The target is a nucleotidyltransferase domain-containing protein from Lachnospiraceae, possibly just one domain of it.

Target sequence: MLICIRSKRQRNAAEYALRTIQSSCIKPYIKTIYLYGSCARGEEKYSSDVDLFLELSESFRSRPELKKYLYLLKSEVSSEELDDAETDLKIVVDDDWKRNKMLYYTNVRKEGIQIWP

The starting design is a minibinder of 68 residues: GLTRIEDFPARMQRRFDKFKAMLRENGPGELSEEKKQEVIQMAASMMQAKIAKFTVREKRLERERRNQ

The two are predicted to dock like this:
């Protein structure tokens, strides 16, 4: 799964982000995590971000008090190591994103690699 | 250019500034202003802890590299 990422900077960043996401209080609501963008294509450059897409189960909607933790998670997924790449995390609830025509949803559908579970 | 001890806090500040901008530019329906401020304070505290931890560790590693 993460072996598709060719560069160490991005691979380390992705590993850190996965640990951070799975340690968060929203873990029970995680349905799927996808890698997309240049890392998914094996085309990342030194400055490339790791692009992650987190799909939460619809049951998350019953817990609006947890929404603040989604924002915090987005800030926390980037590694504390200066030499690691930055991570950009998109978060959606349920599978409505699969029908959305916006470009980055299309990119996840076309090239997304499921990296969790 | 910048040393690692200078570069890391600058990177963390840029992350925090982007985070604040994202919260402020969200529509009125996601989080109340009170909850936005709570989240901003939490993120700021976490950022300061990361900077302190990185600085201590980096100074130790630089001394070890110089002594090798």
């Amino acid at each position: 799964m993460l072996i598709c990422i060719r560069s160490k900077r991005q691979r380390n960043a992705a590993e850190y982000a996965l640990r951070t996401i799975q340690s968060s209080c929203i873990k029970p609501y995680i349905k799927t995590i996808y890698l997309y963008g240049s890392c998914a294509r094996g085309e990342e450059k030194y400055s490339s971000d790791v692009d992650l897409f987190l799909e939460l189960s619809e049951s998350f909607r019953s817990r609006p008090e947890l929404k603040k933790y989604l924002y915090l998670l987005k800030s926390e997924v980037s590694s504390e190591e200066l030499d690691d790449a930055e991570t950009d995390l998109k978060i959606v609830v349920d599978d409505d994103w699969k029908r959305n025509k916006m470009l980055y949803y299309t990119n996840v559908r076309k090239e997304g690699i499921q990296i969790w579970p | 250019g910048l040393t690692r001890i200078e570069d890391f806090p600058a990177r963390m500040q840029r992350r925090f500034d982007k985070f604040k901008a994202m919260l402020r530019e969200n529509g009125p329906g996601e989080l109340s202003e009170e909850k936005k401020q709570e989240v901003i304070q939490m993120a700021a505290s976490m950022m300061q802890a990361k900077i302190a931890k990185f600085t201590v560790r980096e100074k130790r590693l630089e001394r070890e590299r110089r002594n090798q």

The site on the target has a helical stretch, including K67, K68, Y71, L72, S75 and E76, and a loop from S78 to E86, where hydrophobic L82 sits among acidic residues. The binder faces it with two helices and their connecting loop. All structures and binding changes here are computed rather than measured, and reflect how a model rates each variant's predicted interface.

Each candidate makes its swaps in the best design so far, and they are carried forward only if it ranks higher.

In the computational model, does F to I at position 54 tighten or loosen the complex? Binder F54, in the second helix, rests against target L82.

Result: It loosens the modelled complex greatly, and the binder can no longer be placed reliably. The shorter, branched isoleucine probably cannot cover L82 as the aromatic ring does.

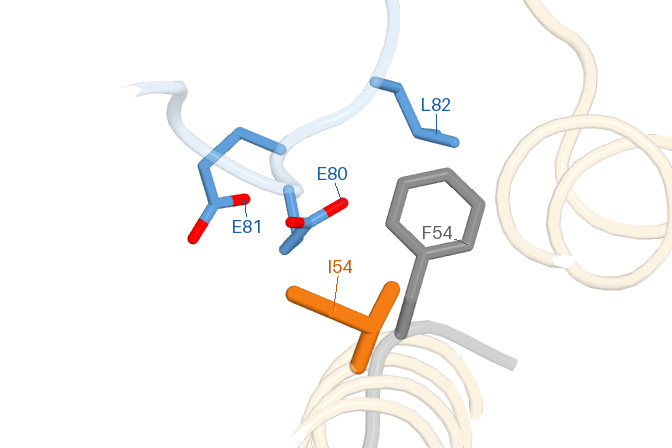
F to I at binder position 54 is shown near target E80, E81 and L82, with the old side chain gray, the new one orange and target residues blue. Dashes in these pictures mark polar contacts in a single prediction; the discussion ignores those that don't recur across predictions.

How does D to Q at position 7 affect predicted recognition of the target? Binder D7, in the first helix, touches target L82.

Result: Predicted recognition improves greatly, and Q7 is carried forward. Glutamine still touches L82. Elsewhere, binder K50 loses its salt bridge to target E76, and binder K35 comes near the like-charged target K68. Neither shift explains the gain, which may come from removing a negative charge beside the acidic loop.

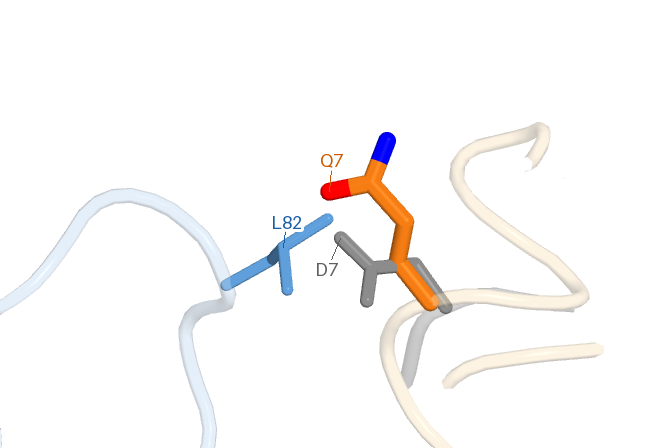
D to Q at binder position 7 is shown with target L82.

Do R to K at position 15 and E to R at position 30 strengthen predicted binding? First-helix R15 hydrogen-bonds to the backbone of target S78 and S79, lies against S78 and forms a salt bridge with E86. In the binder's loop, E30 pairs with target K67 and hydrogen-bonds to Y71.

Result: No, predicted binding is far worse, with no dependable placement. Lysine may miss arginine's backbone bonds, and the reversed charge may repel target K67, but this candidate cannot separate the effects.

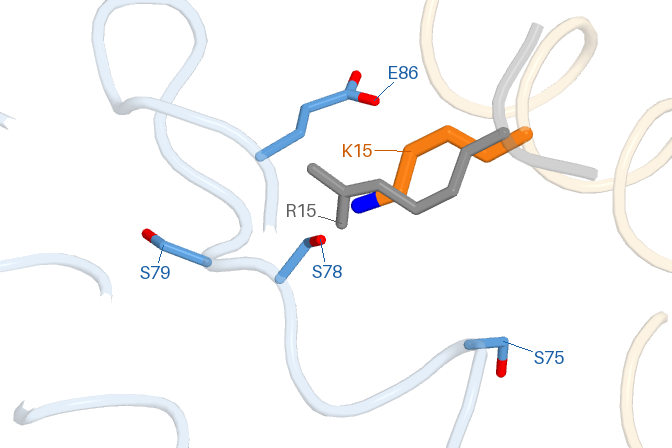
R to K at binder position 15 is shown with target S75, S78, S79 and E86.

Should R to H at position 15, combined with M to F at position 42, be avoided? Binder R15 holds target S78, S79 and E86, while second-helix M42 lies against target L72.

Result: Yes, predicted binding drops steeply, and the model is unsure where the binder sits. Histidine is short and mostly uncharged, and a rigid phenylalanine might crowd L72. Either or both could be responsible.

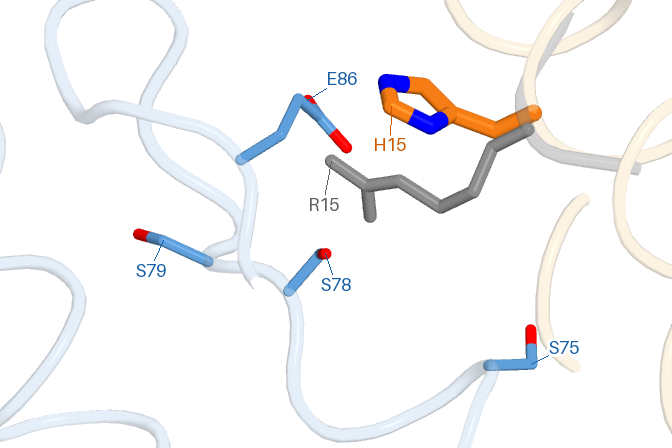
R to H at binder position 15 is laid onto the earlier design's pose, with target S75, S78, S79 and E86.

Would R to K at position 11 be expected to disrupt binding? First-helix R11 hydrogen-bonds to the backbone of target L82 and D84, touches L82 and E86, and forms a salt bridge with E86. It also lies near the like-charged target R9.

Result: Yes, predicted binding weakens. Lysine keeps those loop contacts and adds a backbone bond to target E81. Binder M22 reaches target K74 and binder K50 regains target E76, while binder F19 leaves target S75. The contacts do not clearly explain the decline, though arginine's flat, broad tip may fit the loop better.

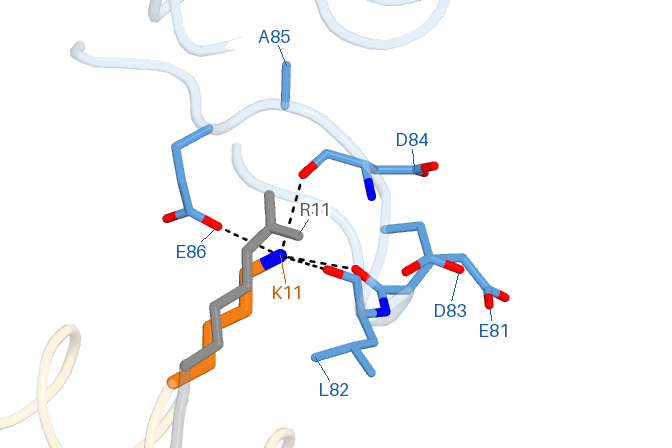
R to K at binder position 11 is shown with target E81 through E86.

In the model, do K to A at position 18 and L to F at position 31 tighten or loosen the complex? First-helix K18 has no lasting target contact, while L31, in the binder's loop, leans on target Y71.

Result: They loosen the modelled complex greatly, leaving its arrangement uncertain. Crowding beside Y71 is plausible, although losing a positive charge may also matter against this acidic site.

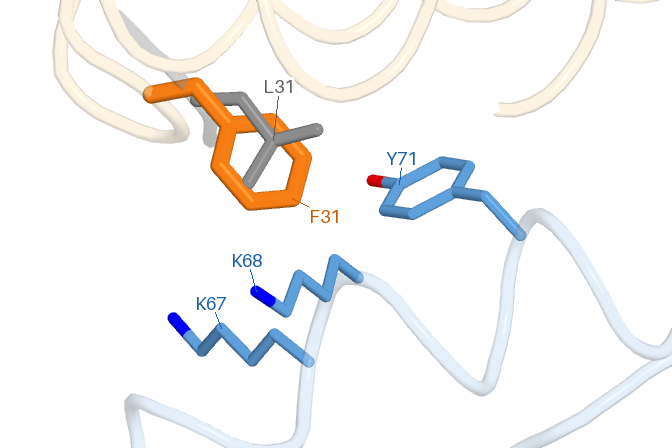
L to F at binder position 31 is shown with target K67, K68 and Y71.

What does R to H at position 4 do to modelled recognition? Binder R4, early in the first helix, touches target L82 and forms a salt bridge with D83.

Result: Predicted recognition suffers badly. Histidine keeps the L82 contact but loses the salt bridge, which is the likely cause. Binder M22 meets target K74 and binder R11 moves away from target R9, without making up the loss.

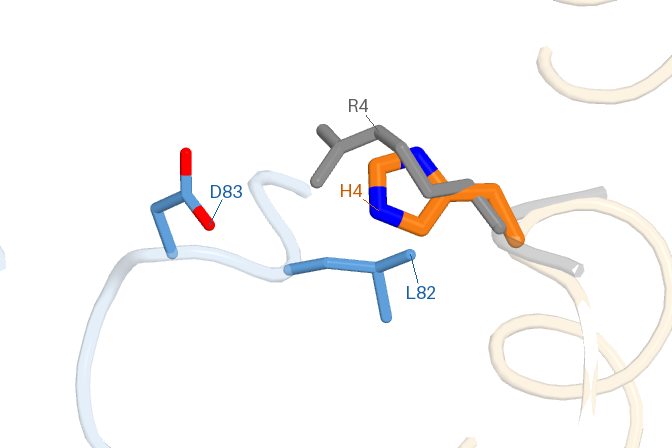
R to H at binder position 4 is shown with target L82 and D83.

Does R to A at position 11 improve computed binding? Binder R11 ties the first helix to the backbone of target L82 and D84 and to the charge of E86.

Result: No, predicted binding is far worse, and no trustworthy complex emerges. Alanine offers neither charge nor side-chain hydrogen bonds, which probably explains why it costs more than lysine does here.

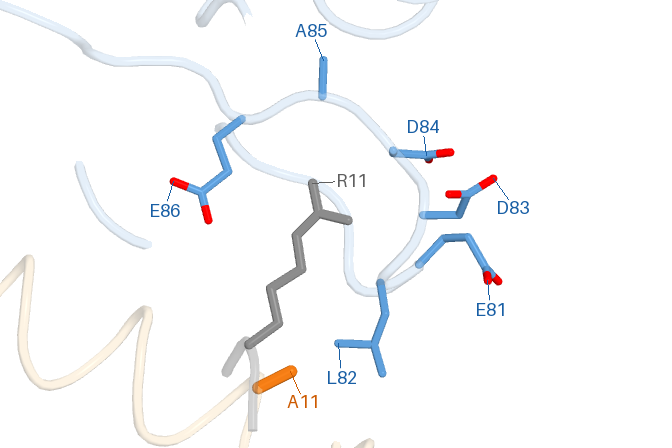
R to A at binder position 11 is shown with target E81 through E86.

Should L to A at position 23 be avoided? Binder L23, late in the first helix, sits against target Y71.

Result: Yes, predicted binding drops. Alanine still touches Y71, but probably covers less of its ring. Salt bridges from binder E38 to target K68 and from binder K53 to target E80 disappear, while binder M22 and K50 pick up target K74 and E76, respectively.

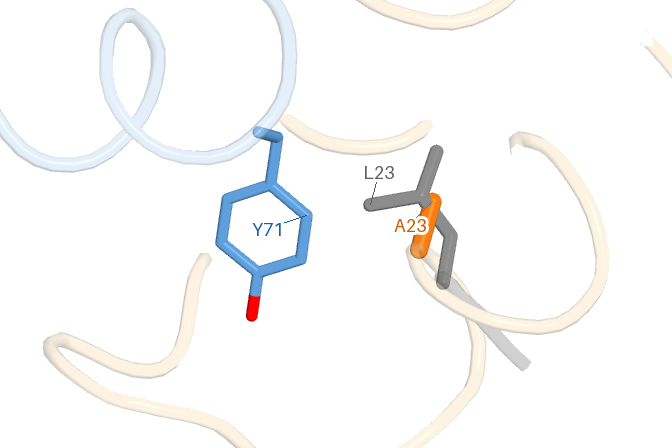
L to A at binder position 23 is shown with target Y71.

Would K to Y at position 35 and K to H at position 50 disrupt modelled binding? Both lie in the second helix, with K35 near the like-charged target K68 and K50 against target E80.

Result: Yes, predicted binding is severely disrupted, and the binder's position becomes unreliable. Losing a positive charge near target E76 and E80 may outweigh any relief of repulsion, though the bulky tyrosine could also contribute.

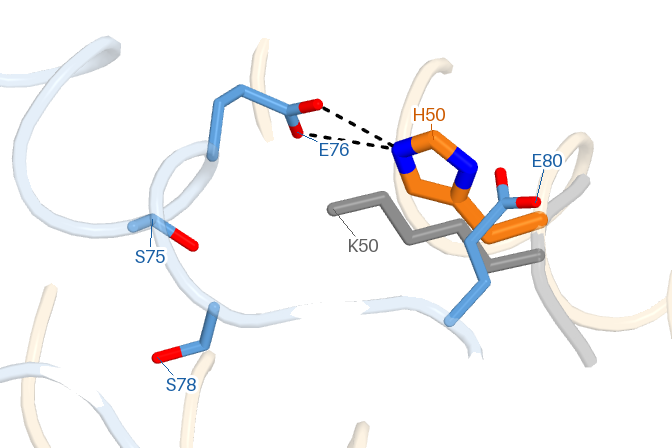
K to H at binder position 50 is shown with target S75, E76, S78 and E80.

Does R to F at position 4 tighten or loosen the computed complex? First-helix R4 contacts target L82 and pairs with D83.

Result: It loosens the computed complex greatly. The ring touches L82 but cannot form the salt bridge. Binder K53, F54 and R57 also lose their respective contacts with target E80, L82 and E81. As with histidine, touching L82 seems insufficient without the charge.

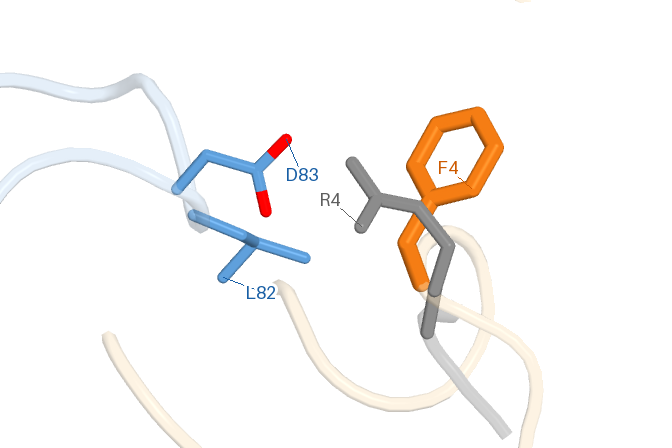
R to F at binder position 4 is shown with target L82 and D83.

How does K to F at position 53 affect predicted recognition? Binder K53, in the second helix, forms a salt bridge with target E80.

Result: Predicted recognition suffers greatly, and the model cannot settle on a bound arrangement. A neutral, bulky ring is probably a poor substitute for a flexible positive side chain facing the acidic loop.

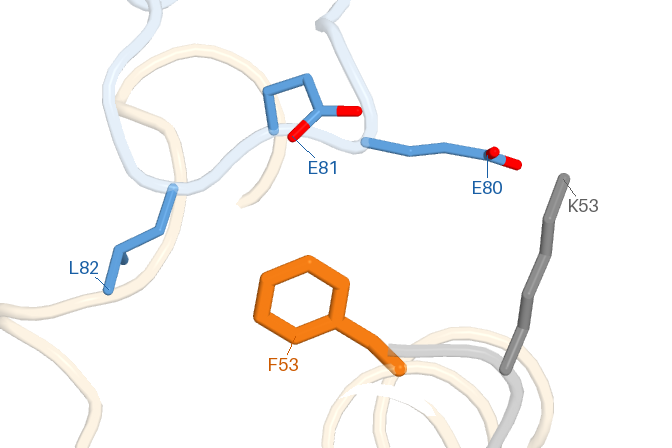
K to F at binder position 53 is laid onto the earlier design's pose, with target E80, E81 and L82.

Is L to V at position 31 predicted to strengthen binding? L31 reaches from the binder's loop to target Y71.

Result: No, predicted binding is far worse. Valine still touches Y71, while binder M22 gains target K74 and binder F19 loses target S75. These modest shifts do not explain so large a fall. The shorter side chain, branched near the backbone, may fill the space poorly.

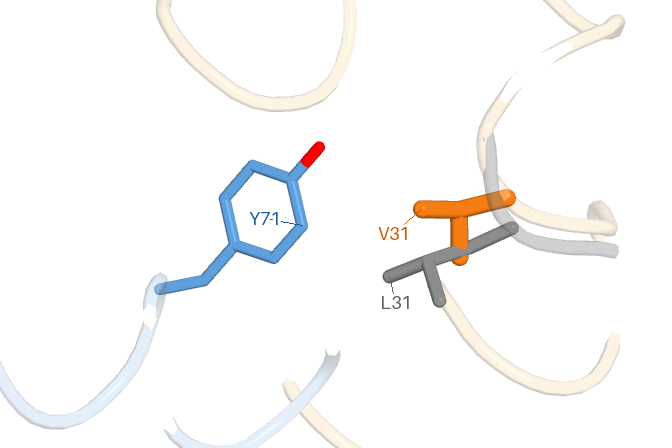
L to V at binder position 31 is shown with target Y71.

Should N to A at position 26, combined with M to L at position 46, be avoided? N26, in the binder's loop, only grazes target Y71, and second-helix M46 lies against target E76.

Result: No, the pair boosts predicted binding, and both swaps are carried forward. A26 settles against target Y71, and L46 touches target L72 as well as E76. Binder M22 meets target K74, binder L31 meets target K68, and binder K50 regains its salt bridge to target E76. A closer hydrophobic fit along the target helix is a likely reason, but neither swap can be credited alone.

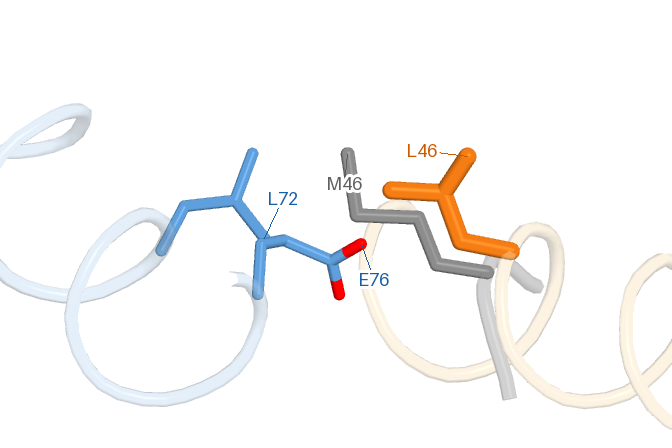
M to L at binder position 46 is shown with target L72 and E76.

Would L to F at position 23 be expected to disrupt binding? First-helix L23 is among the binder side chains surrounding target Y71.

Result: Yes, predicted binding weakens. Phenylalanine still contacts Y71, but binder A26 no longer does, suggesting that the larger ring displaces its neighbor. Since alanine also falls short, leucine appears well sized for this space.

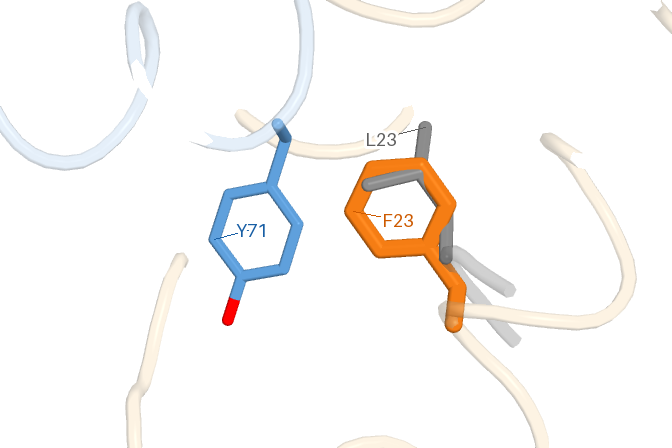
L to F at binder position 23 is shown with target Y71.

In the model, does F to L at position 19 tighten or loosen the complex? First-helix F19 lies against target Y71 and S75.

Result: It tightens the modelled complex, and L19 joins the best design so far. Leucine keeps those contacts, and binder L31 now also reaches target K67. The smaller side chain may let the binder sit more snugly against the target helix.

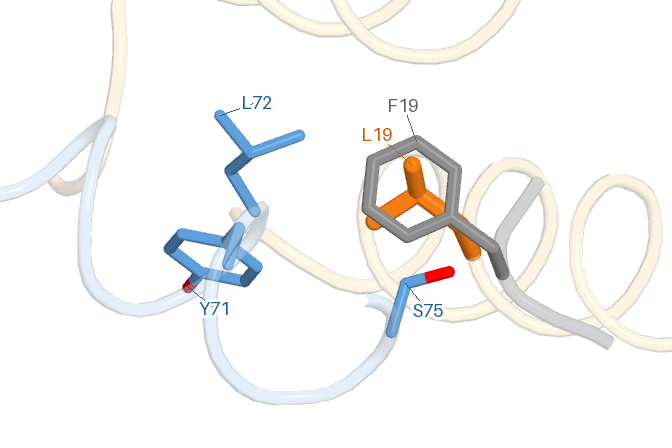
F to L at binder position 19 is shown with target Y71, L72 and S75.

What do A to Y at position 26 and K to N at position 50 do to modelled recognition? A26, in the binder's loop, touches target Y71. Second-helix K50 forms a salt bridge with target E76 and rests against E80.

Result: Predicted recognition suffers severely, with no reliable bound structure. Tyrosine may be too large beside Y71, and asparagine lacks lysine's charge and reach. Their shares of the loss are unknown.

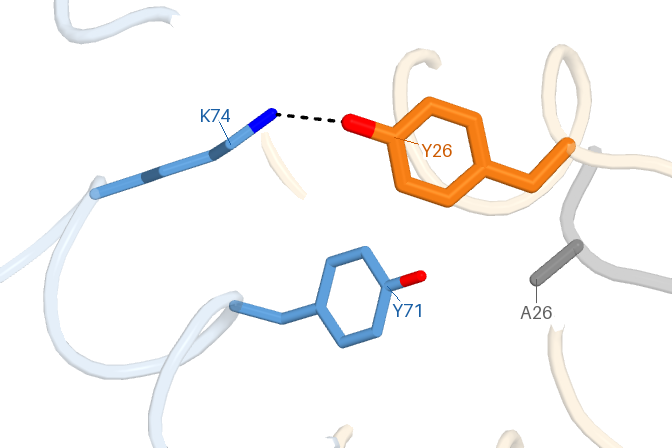
A to Y at binder position 26 is shown with target Y71 and K74.

Do R to F at position 4 and L to T at position 46 improve computed binding? First-helix R4 touches target L82 and pairs with D83, while second-helix L46 covers target L72 and E76.

Result: No, predicted binding is worse. F4 keeps only target L82, and T46 makes no lasting target contact. Binder L19, A26 and M42 lose target S75, Y71 and Y69, respectively. The missing salt bridge probably matters, as phenylalanine alone also hurts an earlier design, but threonine's own effect is not isolated.

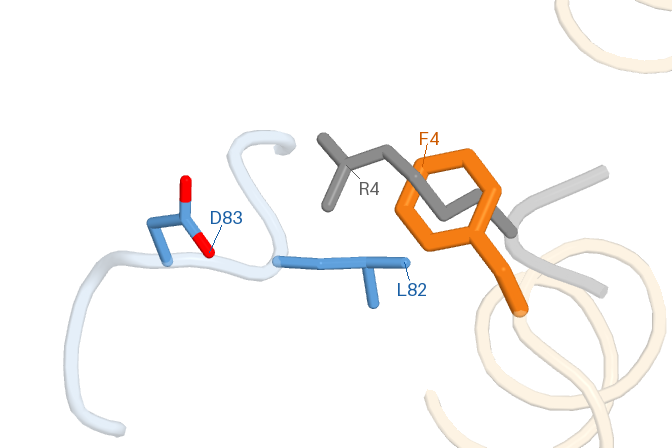
R to F at binder position 4 is shown with target L82 and D83.

Should R to K at position 15, on its own, be avoided? First-helix R15 bonds to the backbone of target S78 and S79, lies against S78 and pairs with E86.

Result: Yes, predicted binding drops. Lysine only hydrogen-bonds to target S78, giving up S79 and the salt bridge. Because the charge is unchanged, arginine's reach and spread of hydrogen-bond donors probably make the difference.

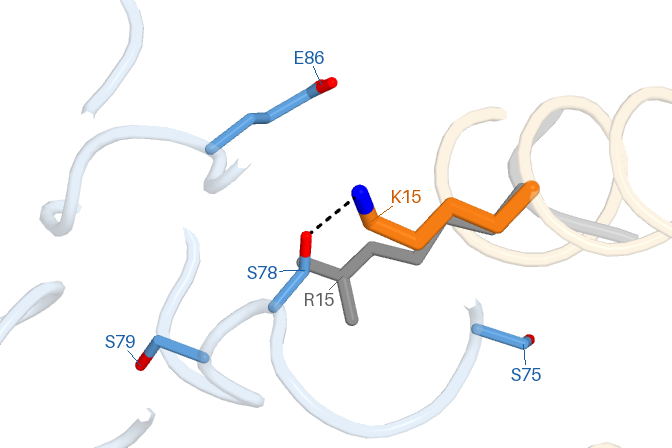
R to K at binder position 15 is shown with target S75, S78, S79 and E86.

The best design overall carries D to Q at position 7, F to L at position 19, N to A at position 26 and M to L at position 46. It ranks far above the start, and its interface is predicted with confidence.

Final sequence: GLTRIEQFPARMQRRFDKLKAMLREAGPGELSEEKKQEVIQMAASLMQAKIAKFTVREKRLERERRNQ

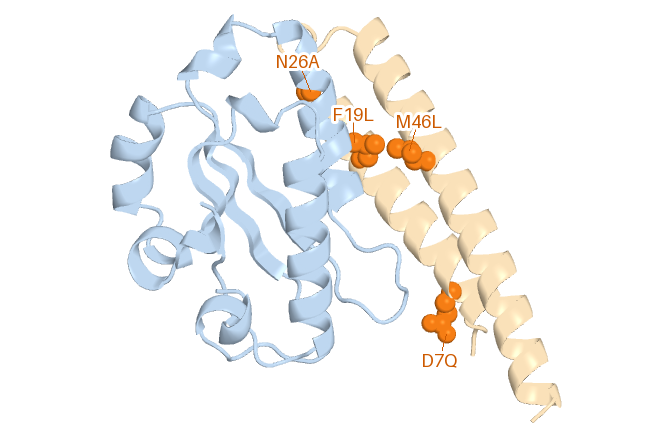
The whole final complex is shown with the target pale blue, the binder pale orange and the side chains that differ from the start as orange spheres.

Against the target's acidic loop, the predictions favor long, positive side chains. These are arginine at binder position 4 for target D83, arginines at 11 and 15 for the loop backbone and target E86, and lysine at 53 for target E80. Lysine at 50 also looks useful, though it is changed only in paired swaps. Around target L82, they favor phenylalanine at binder position 54 and neutral glutamine at 7.

Along the target helix around Y71 and L72, the predictions favor closely fitted hydrophobic side chains: leucine at binder positions 19, 23 and 31, with alanine at 26 and leucine at 46 supported as a pair. They argue against aspartate at 7, isoleucine at 54, aromatic rings at 4, 23 or 53, shrinking the leucines at 23 or 31, and replacing the arginines at 11 or 15, even with lysine.